Designing a minibinder for a Nudix hydrolase domain

How can one small protein suit a surface that mixes oily side chains, exposed backbone and charges of both signs? That is the problem posed by this site on a Nudix hydrolase domain-containing protein, where any polar group covered by a binder must give up some of its water. Every structure and every change in binding described here is a computed prediction, unconfirmed by measurement.

The target sequence is: MPVTGDQIAALPLRWEGDGSVSVLMVTSRDTGRWVMPKGWEMDGKKPWHAAEIEALEEAGAKGHIGRDCIGTYRYPKIMGDGRVIPCRVRVYPMVVEELLRDWKERKQRVRKWFTPKAAAKRVDEQELADLLMTLHKKPTRQSALRTLLKAVG

The starting minibinder, 71 residues long, is: QPDKGVLTDPQFLQFYLTFIPMYRARRRAAAIDDGMSPGDADVAVTPENDPYLRAKVPTAEELRERIRRRQ

Folding the sequences together gives this model.
């Protein structure tokens, strides 16, 4: 089987105080559609660290990244030469502590907070929408999020 | 980097062909949720009006041809 693409993403979160969370999303530079900050794995970096870097660069989001993958999703990535490969994205939750006003991709992307349900309606990938829906109502059912909250708190 | 992992088996082709209808349905539902009429949403999520559907999505036949050329 030919190798798939391997990417990582951050799922940037904000606690709303009523037991719910909001998800920070950004627009894709290519299509303008709502996505998580994501990119390729980085040589010599842990996957959660690469995801943290993508959140900073794409969304201007700083905070505490979880080391436990909260889920994965797949999509067909169209490469620059027109070829299509299967791409797997591993998703790492992040508690956002600060949103920078000036960041690397500020002029190419819009960022916005969504409820998990609203975010799930906006993403192109069914598997990602399903992952986002697990955060609806009782986000602490996700073990990776429980672990992250204990670490920050 | 060069992509030596181009689709060479029926599993990826099946994944791809299943993904596109779901993507299309999700785009349509989101447009309606944002206030677009169903008729306008149907027009918006066609290859003529969705750059992802038009420009970057190979047909099943194109994928098969790419696989043949690599053997």

Each variant carries one swap in the binder and is compared with the working design, the best one so far. At first, that is the starting minibinder.

Binder Arg26, in the first helix, hydrogen-bonds to the target backbone at Ala120 and Val123, and also bonds to and rests against Gln126. Does R26V favour binding or disfavour it?

It strongly disfavours it, by prediction, and is dropped. No reliable bound arrangement emerges, probably because a short valine has neither the reach nor the hydrogen-bond donors of arginine.

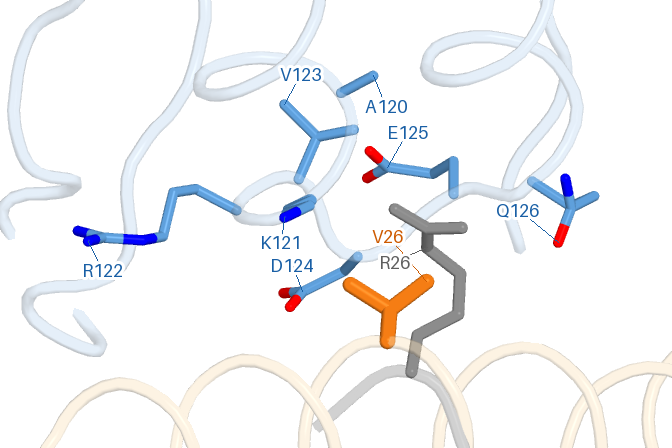
R26V overlaid on the earlier pose, with the old side chain gray, the new one orange and target residues Ala120 to Gln126 blue. Dashes in these pictures mark polar contacts in a single prediction; the discussion ignores those that don't recur across predictions.

Next along the helix, binder Arg27 lies against target Arg33, although both are positive. Is R27A enhancing, neutral or detrimental for affinity?

Severely detrimental, the prediction says, so Arg27 stays. The variant cannot be placed on the target with confidence. A long side chain here may be worth more than relief from charge repulsion.

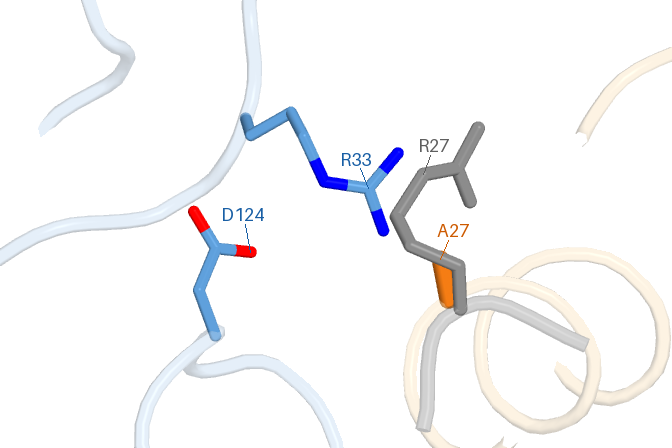
R27A beside target Arg33 and Asp124.

Binder Pro58, in the third helix, has no lasting contact with the target. Does binding get worse or better with P58A?

Worse, most likely, and the swap is discarded. The modelled binding position becomes uncertain, for reasons the contacts do not reveal.

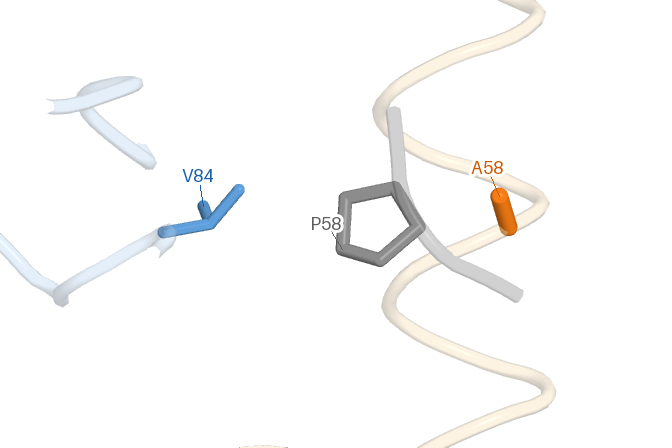
P58A with target Val84.

Binder Asp3, in the opening loop, only grazes target Arg83. Does D3S represent an improvement?

No; predicted binding is neither better nor worse, and Asp3 remains. Serine finds no regular partner, which suggests that the original brush with Arg83 matters little.

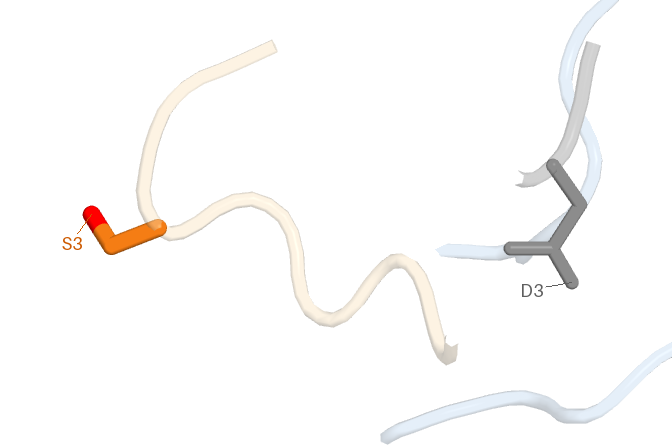
D3S with the old binder overlaid on the new pose and no target residue near enough to draw.

What happens when binder Arg26, with its bonds to target Ala120, Val123 and Gln126, has its charge reversed by R26E?

Predicted binding deteriorates sharply, and the working design stands. No dependable complex results. Glutamate cannot donate hydrogen bonds to backbone carbonyls, and the acidic target residues Asp124 and Glu125 nearby may repel it.

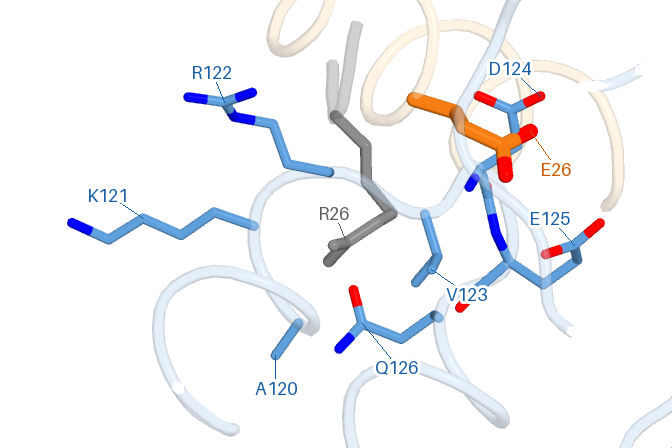
R26E overlaid on the earlier pose, with target Ala120 to Gln126.

Binder Phe15, in the first helix, covers target Arg74, Tyr75 and Pro76. Does F15L favour binding or disfavour it?

It is computed to disfavour it heavily and is set aside. The binder has no clear placement on the target. Leucine is still oily, so the likely loss is the broad, flat ring lying along this strand.

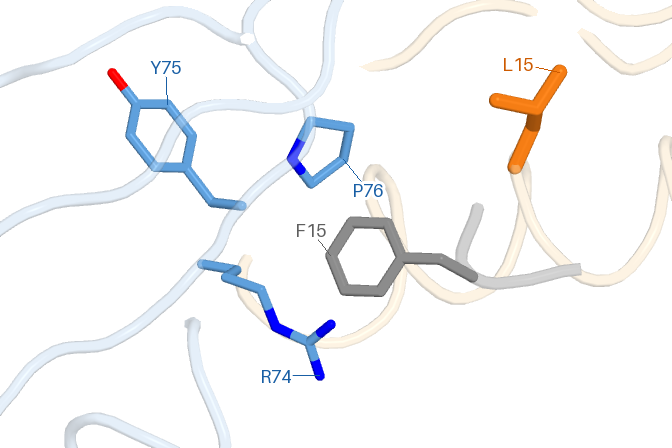
F15L overlaid on the earlier pose, with target Arg74, Tyr75 and Pro76.

F15Y adds a hydroxyl to that same ring over target Arg74 to Pro76. Is the effect enhancing, neutral or detrimental?

Neutral, by prediction, so phenylalanine stays. Tyrosine keeps the strand contacts, reaches target Met1 and hydrogen-bonds to the backbone of Arg74. Binder Asp9 and Phe12 also meet target Pro2 and Met1, respectively. The new bond may only repay the cost of taking the hydroxyl out of water.

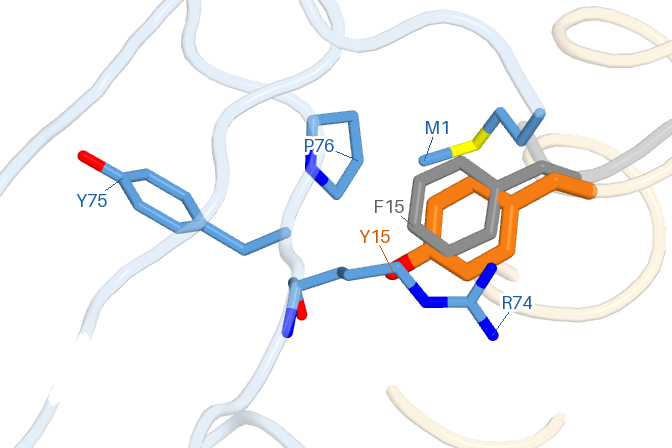
F15Y with target Met1, Arg74, Tyr75 and Pro76.

Binder Asp34, late in the first helix, forms a salt bridge with target Arg122. Is binding worse or better with D34Q?

Most likely neither, as modelled, and the swap is not kept. Glutamine only skims Arg122, so this particular charge pair seems to contribute little, as is common for salt bridges exposed to water.

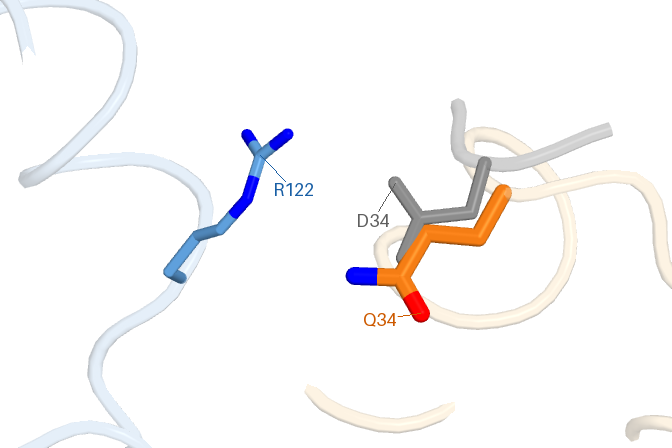
D34Q beside target Arg122.

Binder Lys56, in the third helix, makes glancing contact with target Val84. Is K56L an improvement?

Yes, a large predicted improvement, and this variant becomes the working design. Leucine settles against target Pro76 and the binder shifts. Binder Phe15 now reaches target Pro86, Tyr16 bonds to the backbone of target Val84, and Thr59 rests on that valine, while binder Phe12 leaves Val84 and Ile85. An oily side chain probably suits this nonpolar patch better than a charged one, though the shift may also contribute.

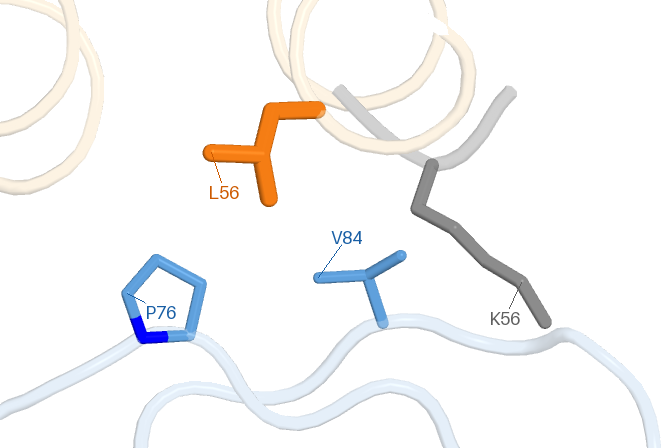
K56L with target Pro76 and Val84, the old binder overlaid on the new pose.

Binder Phe15 now touches target Arg74, Tyr75, Pro76 and Pro86. What happens to binding with F15W?

It is expected to stay level, and Phe15 is retained. Tryptophan keeps these partners and adds target Met1. Binder Val6 meets target Pro86, Asp9 meets target Pro2, and Gln11 bonds to the Met1 backbone, but binder Tyr16 loses its bond to Val84. An aromatic ring seems to be what counts at position 15, with extra size bringing no net gain.

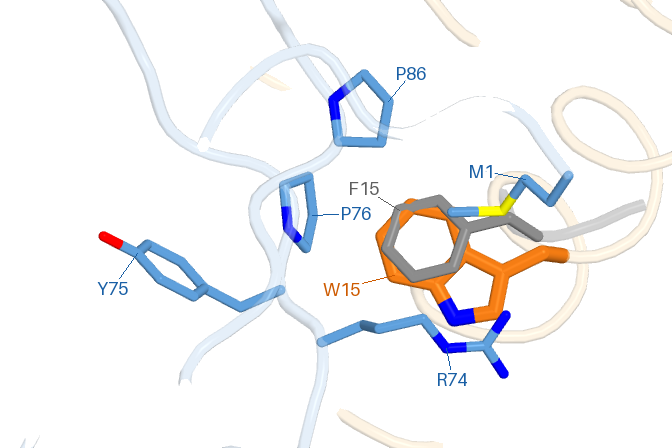
F15W with target Met1, Arg74 to Pro76, and Pro86.

One helical turn further on, binder Phe19 sits against target Tyr75, Pro76 and Glu125. Does F19W favour binding or disfavour it?

It disfavours it in the prediction and is rejected. Tryptophan holds Tyr75 and Pro76 and bonds to the target backbone at Arg74, but loses Glu125. Binder Leu7 and Leu56 gain target Thr4 and Val84, respectively, and binder Asp50 forms a salt bridge with target Arg33. Despite these additions, the bulkier ring may fit this spot less well.

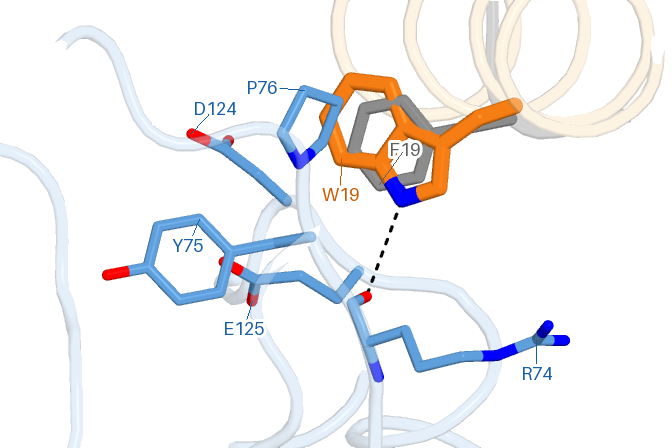
F19W with target Arg74 to Pro76, Asp124 and Glu125.

Gln1, at the tip of the binder's opening loop, has no consistent target partner. Would Q1H be enhancing, neutral or detrimental?

Neutral, as computed, which leaves the working design unchanged. Histidine likewise makes no lasting contact, so the interface presumably feels little difference.

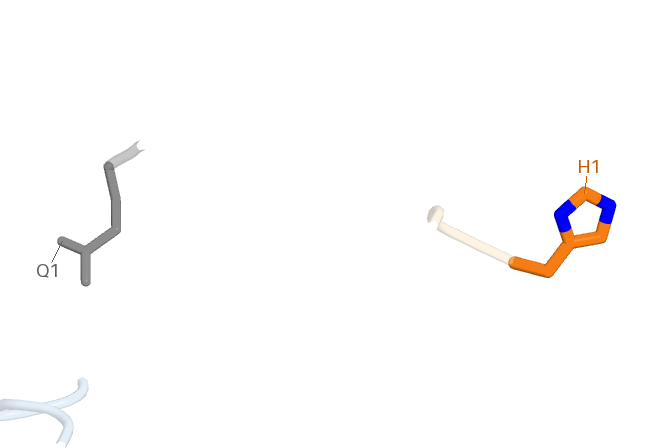
Q1H with the old binder overlaid on the new pose and no target residue within drawing range.

With Leu56 in place, binder Arg26 still bonds to target Ala120, Val123 and Gln126. Does R26V make binding worse or better in this setting?

Much worse, most likely, so arginine stays. Once again the modelled binder lacks a trustworthy position. The gain around Leu56 apparently cannot make up for losing these hydrogen bonds.

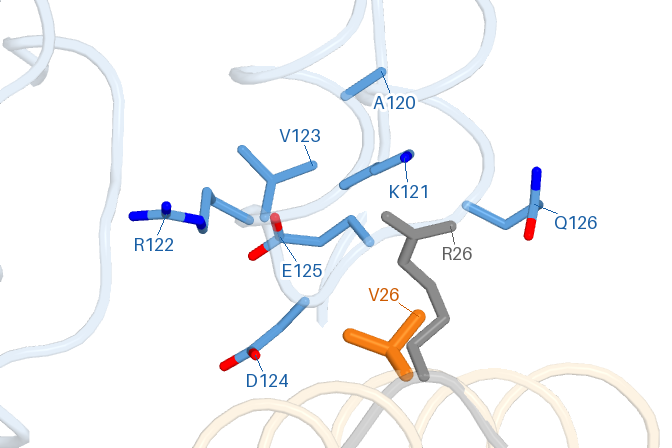
R26V overlaid on the earlier pose, beside target Ala120 to Gln126.

Binder Arg27 still lies against target Arg33 and now has a salt bridge with target Asp124. Does R27E represent an improvement?

No, a predicted regression, and it is not carried forward. Glutamate rests against Arg33 and forms a salt bridge with it, but brings negative charge close to Asp124. With opposite target charges side by side, curing one repulsion creates another, and arginine seems the better compromise.

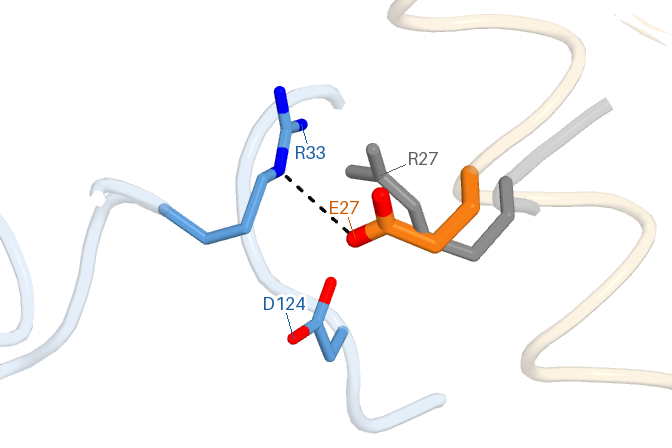
R27E with target Arg33 and Asp124.

Binder Pro58 still has no stable contact with the target. What happens when the binder carries P58R?

Predicted binding improves, and Arg58 joins Leu56 in the working design. Arginine just brushes target Gly82, while binder Leu7 gains contact with target Thr4. These small changes do not readily explain the result. Since alanine fares worse here in the starting design, simply removing proline is a doubtful explanation.

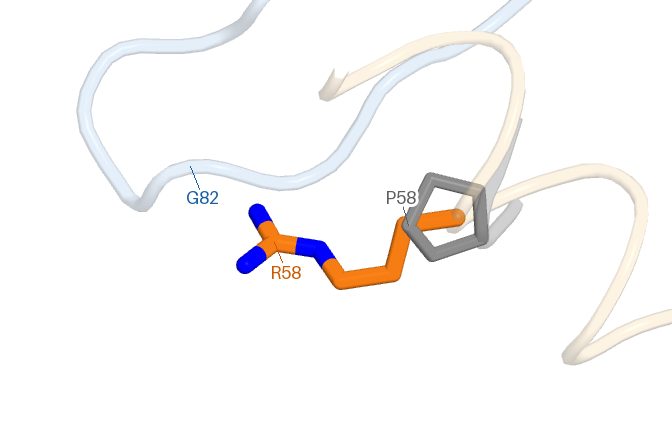
P58R beside target Gly82.

Binder Tyr23, in the first helix, hydrogen-bonds to target Arg33 and leans on Asp124. Does Y23R favour binding or disfavour it?

It is expected to disfavour it, so tyrosine remains. Arginine keeps contact with Asp124 and adds a salt bridge to it, but the bond to Arg33 disappears, and binder Ala55 parts from target Ile78. A neutral ring may suit this mixed-charge spot better than another positive group.

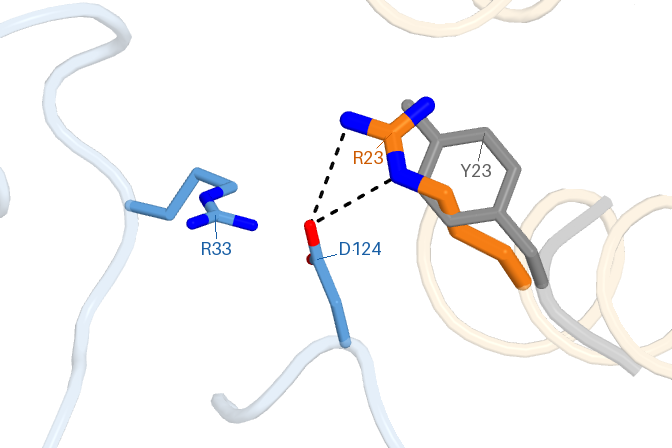
Y23R with target Arg33 and Asp124.

Binder Tyr16, also in the first helix, touches target Pro76, Val84 and Pro86 and bonds to the Val84 backbone. Is Y16L enhancing, neutral or detrimental?

Enhancing, by prediction, and Leu16 enters the working design. Leucine itself touches only Pro76. Binder Phe12 regains target Val84 and Ile85 while leaving Val3, binder Leu7 moves from target Thr4 to Pro86, and binder Phe15 loses Pro86. The smaller side chain may give its neighbours room to settle on the nonpolar strand.

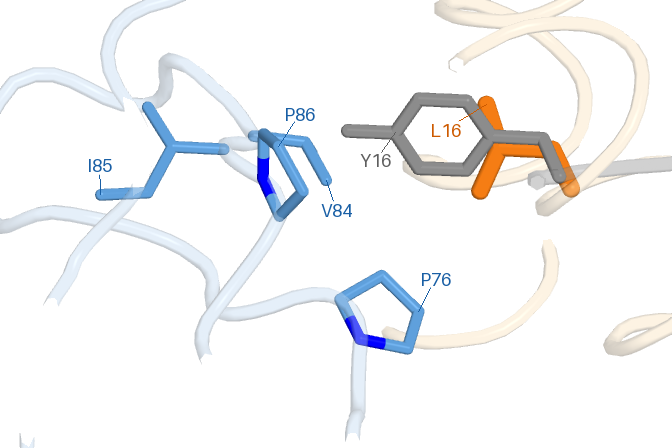
Y16L with target Pro76, Val84, Ile85 and Pro86.

In this working design, binder Arg26 retains its bonds to target Ala120, Val123 and Gln126. Is binding worse or better with R26E here?

Worse, according to the prediction, and the swap is dropped. The binder shifts, and glutamate lies against the like-charged target Asp124. Binder Phe19 and Met22 also meet Asp124, and Tyr23 rests on target Arg33, whose charge is no longer close to binder Arg27. Binder Phe12 loses target Pro2, and Phe19 loses target Tyr75. The missing arginine bonds are again the likely cause, perhaps compounded by repulsion.

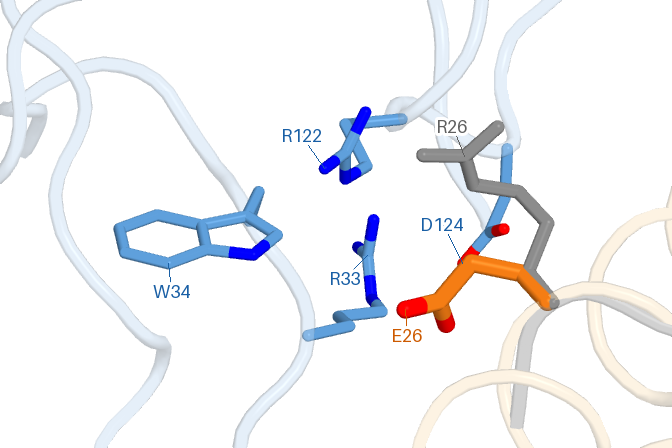
R26E with target Arg33, Trp34, Arg122 and Asp124, the old binder overlaid on the new pose.

Binder Pro38, in the second helix, makes no sustained contact with the target. What happens to binding with P38E?

It stays about level in the prediction, and the swap is not adopted. Glutamate finds no target partner either, which probably explains the lack of effect, although binder Phe15 regains target Pro86.

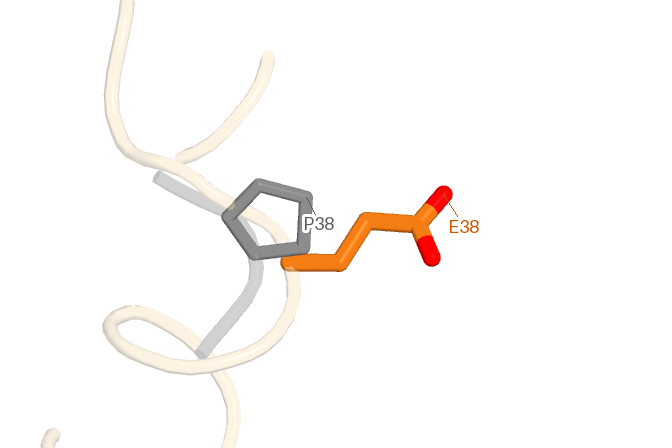
P38E with no target residue close enough to show.

The best design overall carries K56L, P58R and Y16L, and is predicted to bind far better than the start, with a confidently modelled interface.

Its sequence is: QPDKGVLTDPQFLQFLLTFIPMYRARRRAAAIDDGMSPGDADVAVTPENDPYLRALVRTAEELRERIRRRQ

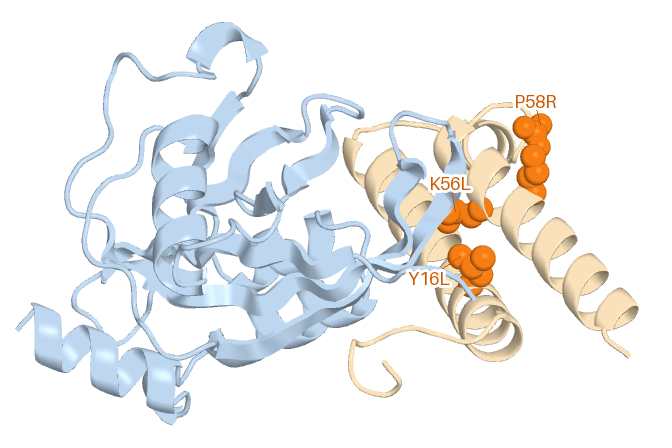
The whole final complex, with the target pale blue, the binder pale orange and the side chains that differ from the start as orange spheres.

What, then, does this target want from a binder?

The predictions favour a nonpolar face over the target strands that hold Tyr75, Pro76, Ile78 and Val84 to Pro86. Binder Phe12, Phe15, Leu16, Phe19 and Leu56 supply it, flanked by Leu7, Ala55, Thr59 and Tyr52, which also bonds to the backbone of target Pro76. Position 15 appears to need an aromatic ring, with phenylalanine, tyrosine and tryptophan about equal. Position 19 prefers phenylalanine to tryptophan, and leucine does better than tyrosine at 16 and far better than lysine at 56. The other residues of this face are judged from their contacts alone.

On the polar side, the predictions consistently favour binder Arg26, a long hydrogen-bond donor that reaches target Gln126 and the backbone of Ala120 and Val123. Beside target Arg33 and Asp124, they favour keeping binder Tyr23 and Arg27. Binder Asp33 pairs with target Arg122 in the final model, though the earlier bridge from Asp34 seems dispensable. Arginine is favoured at binder position 58 for unclear reasons, while positions 1, 3 and 38 are indifferent to the swaps tried.

The predictions argue against valine or glutamate at binder position 26, alanine or glutamate at 27, leucine at 15, tryptophan at 19, arginine at 23 and alanine at 58. They also caution against judging a swap by a new hydrogen bond or salt bridge alone, since several variants gain one without any gain in predicted binding.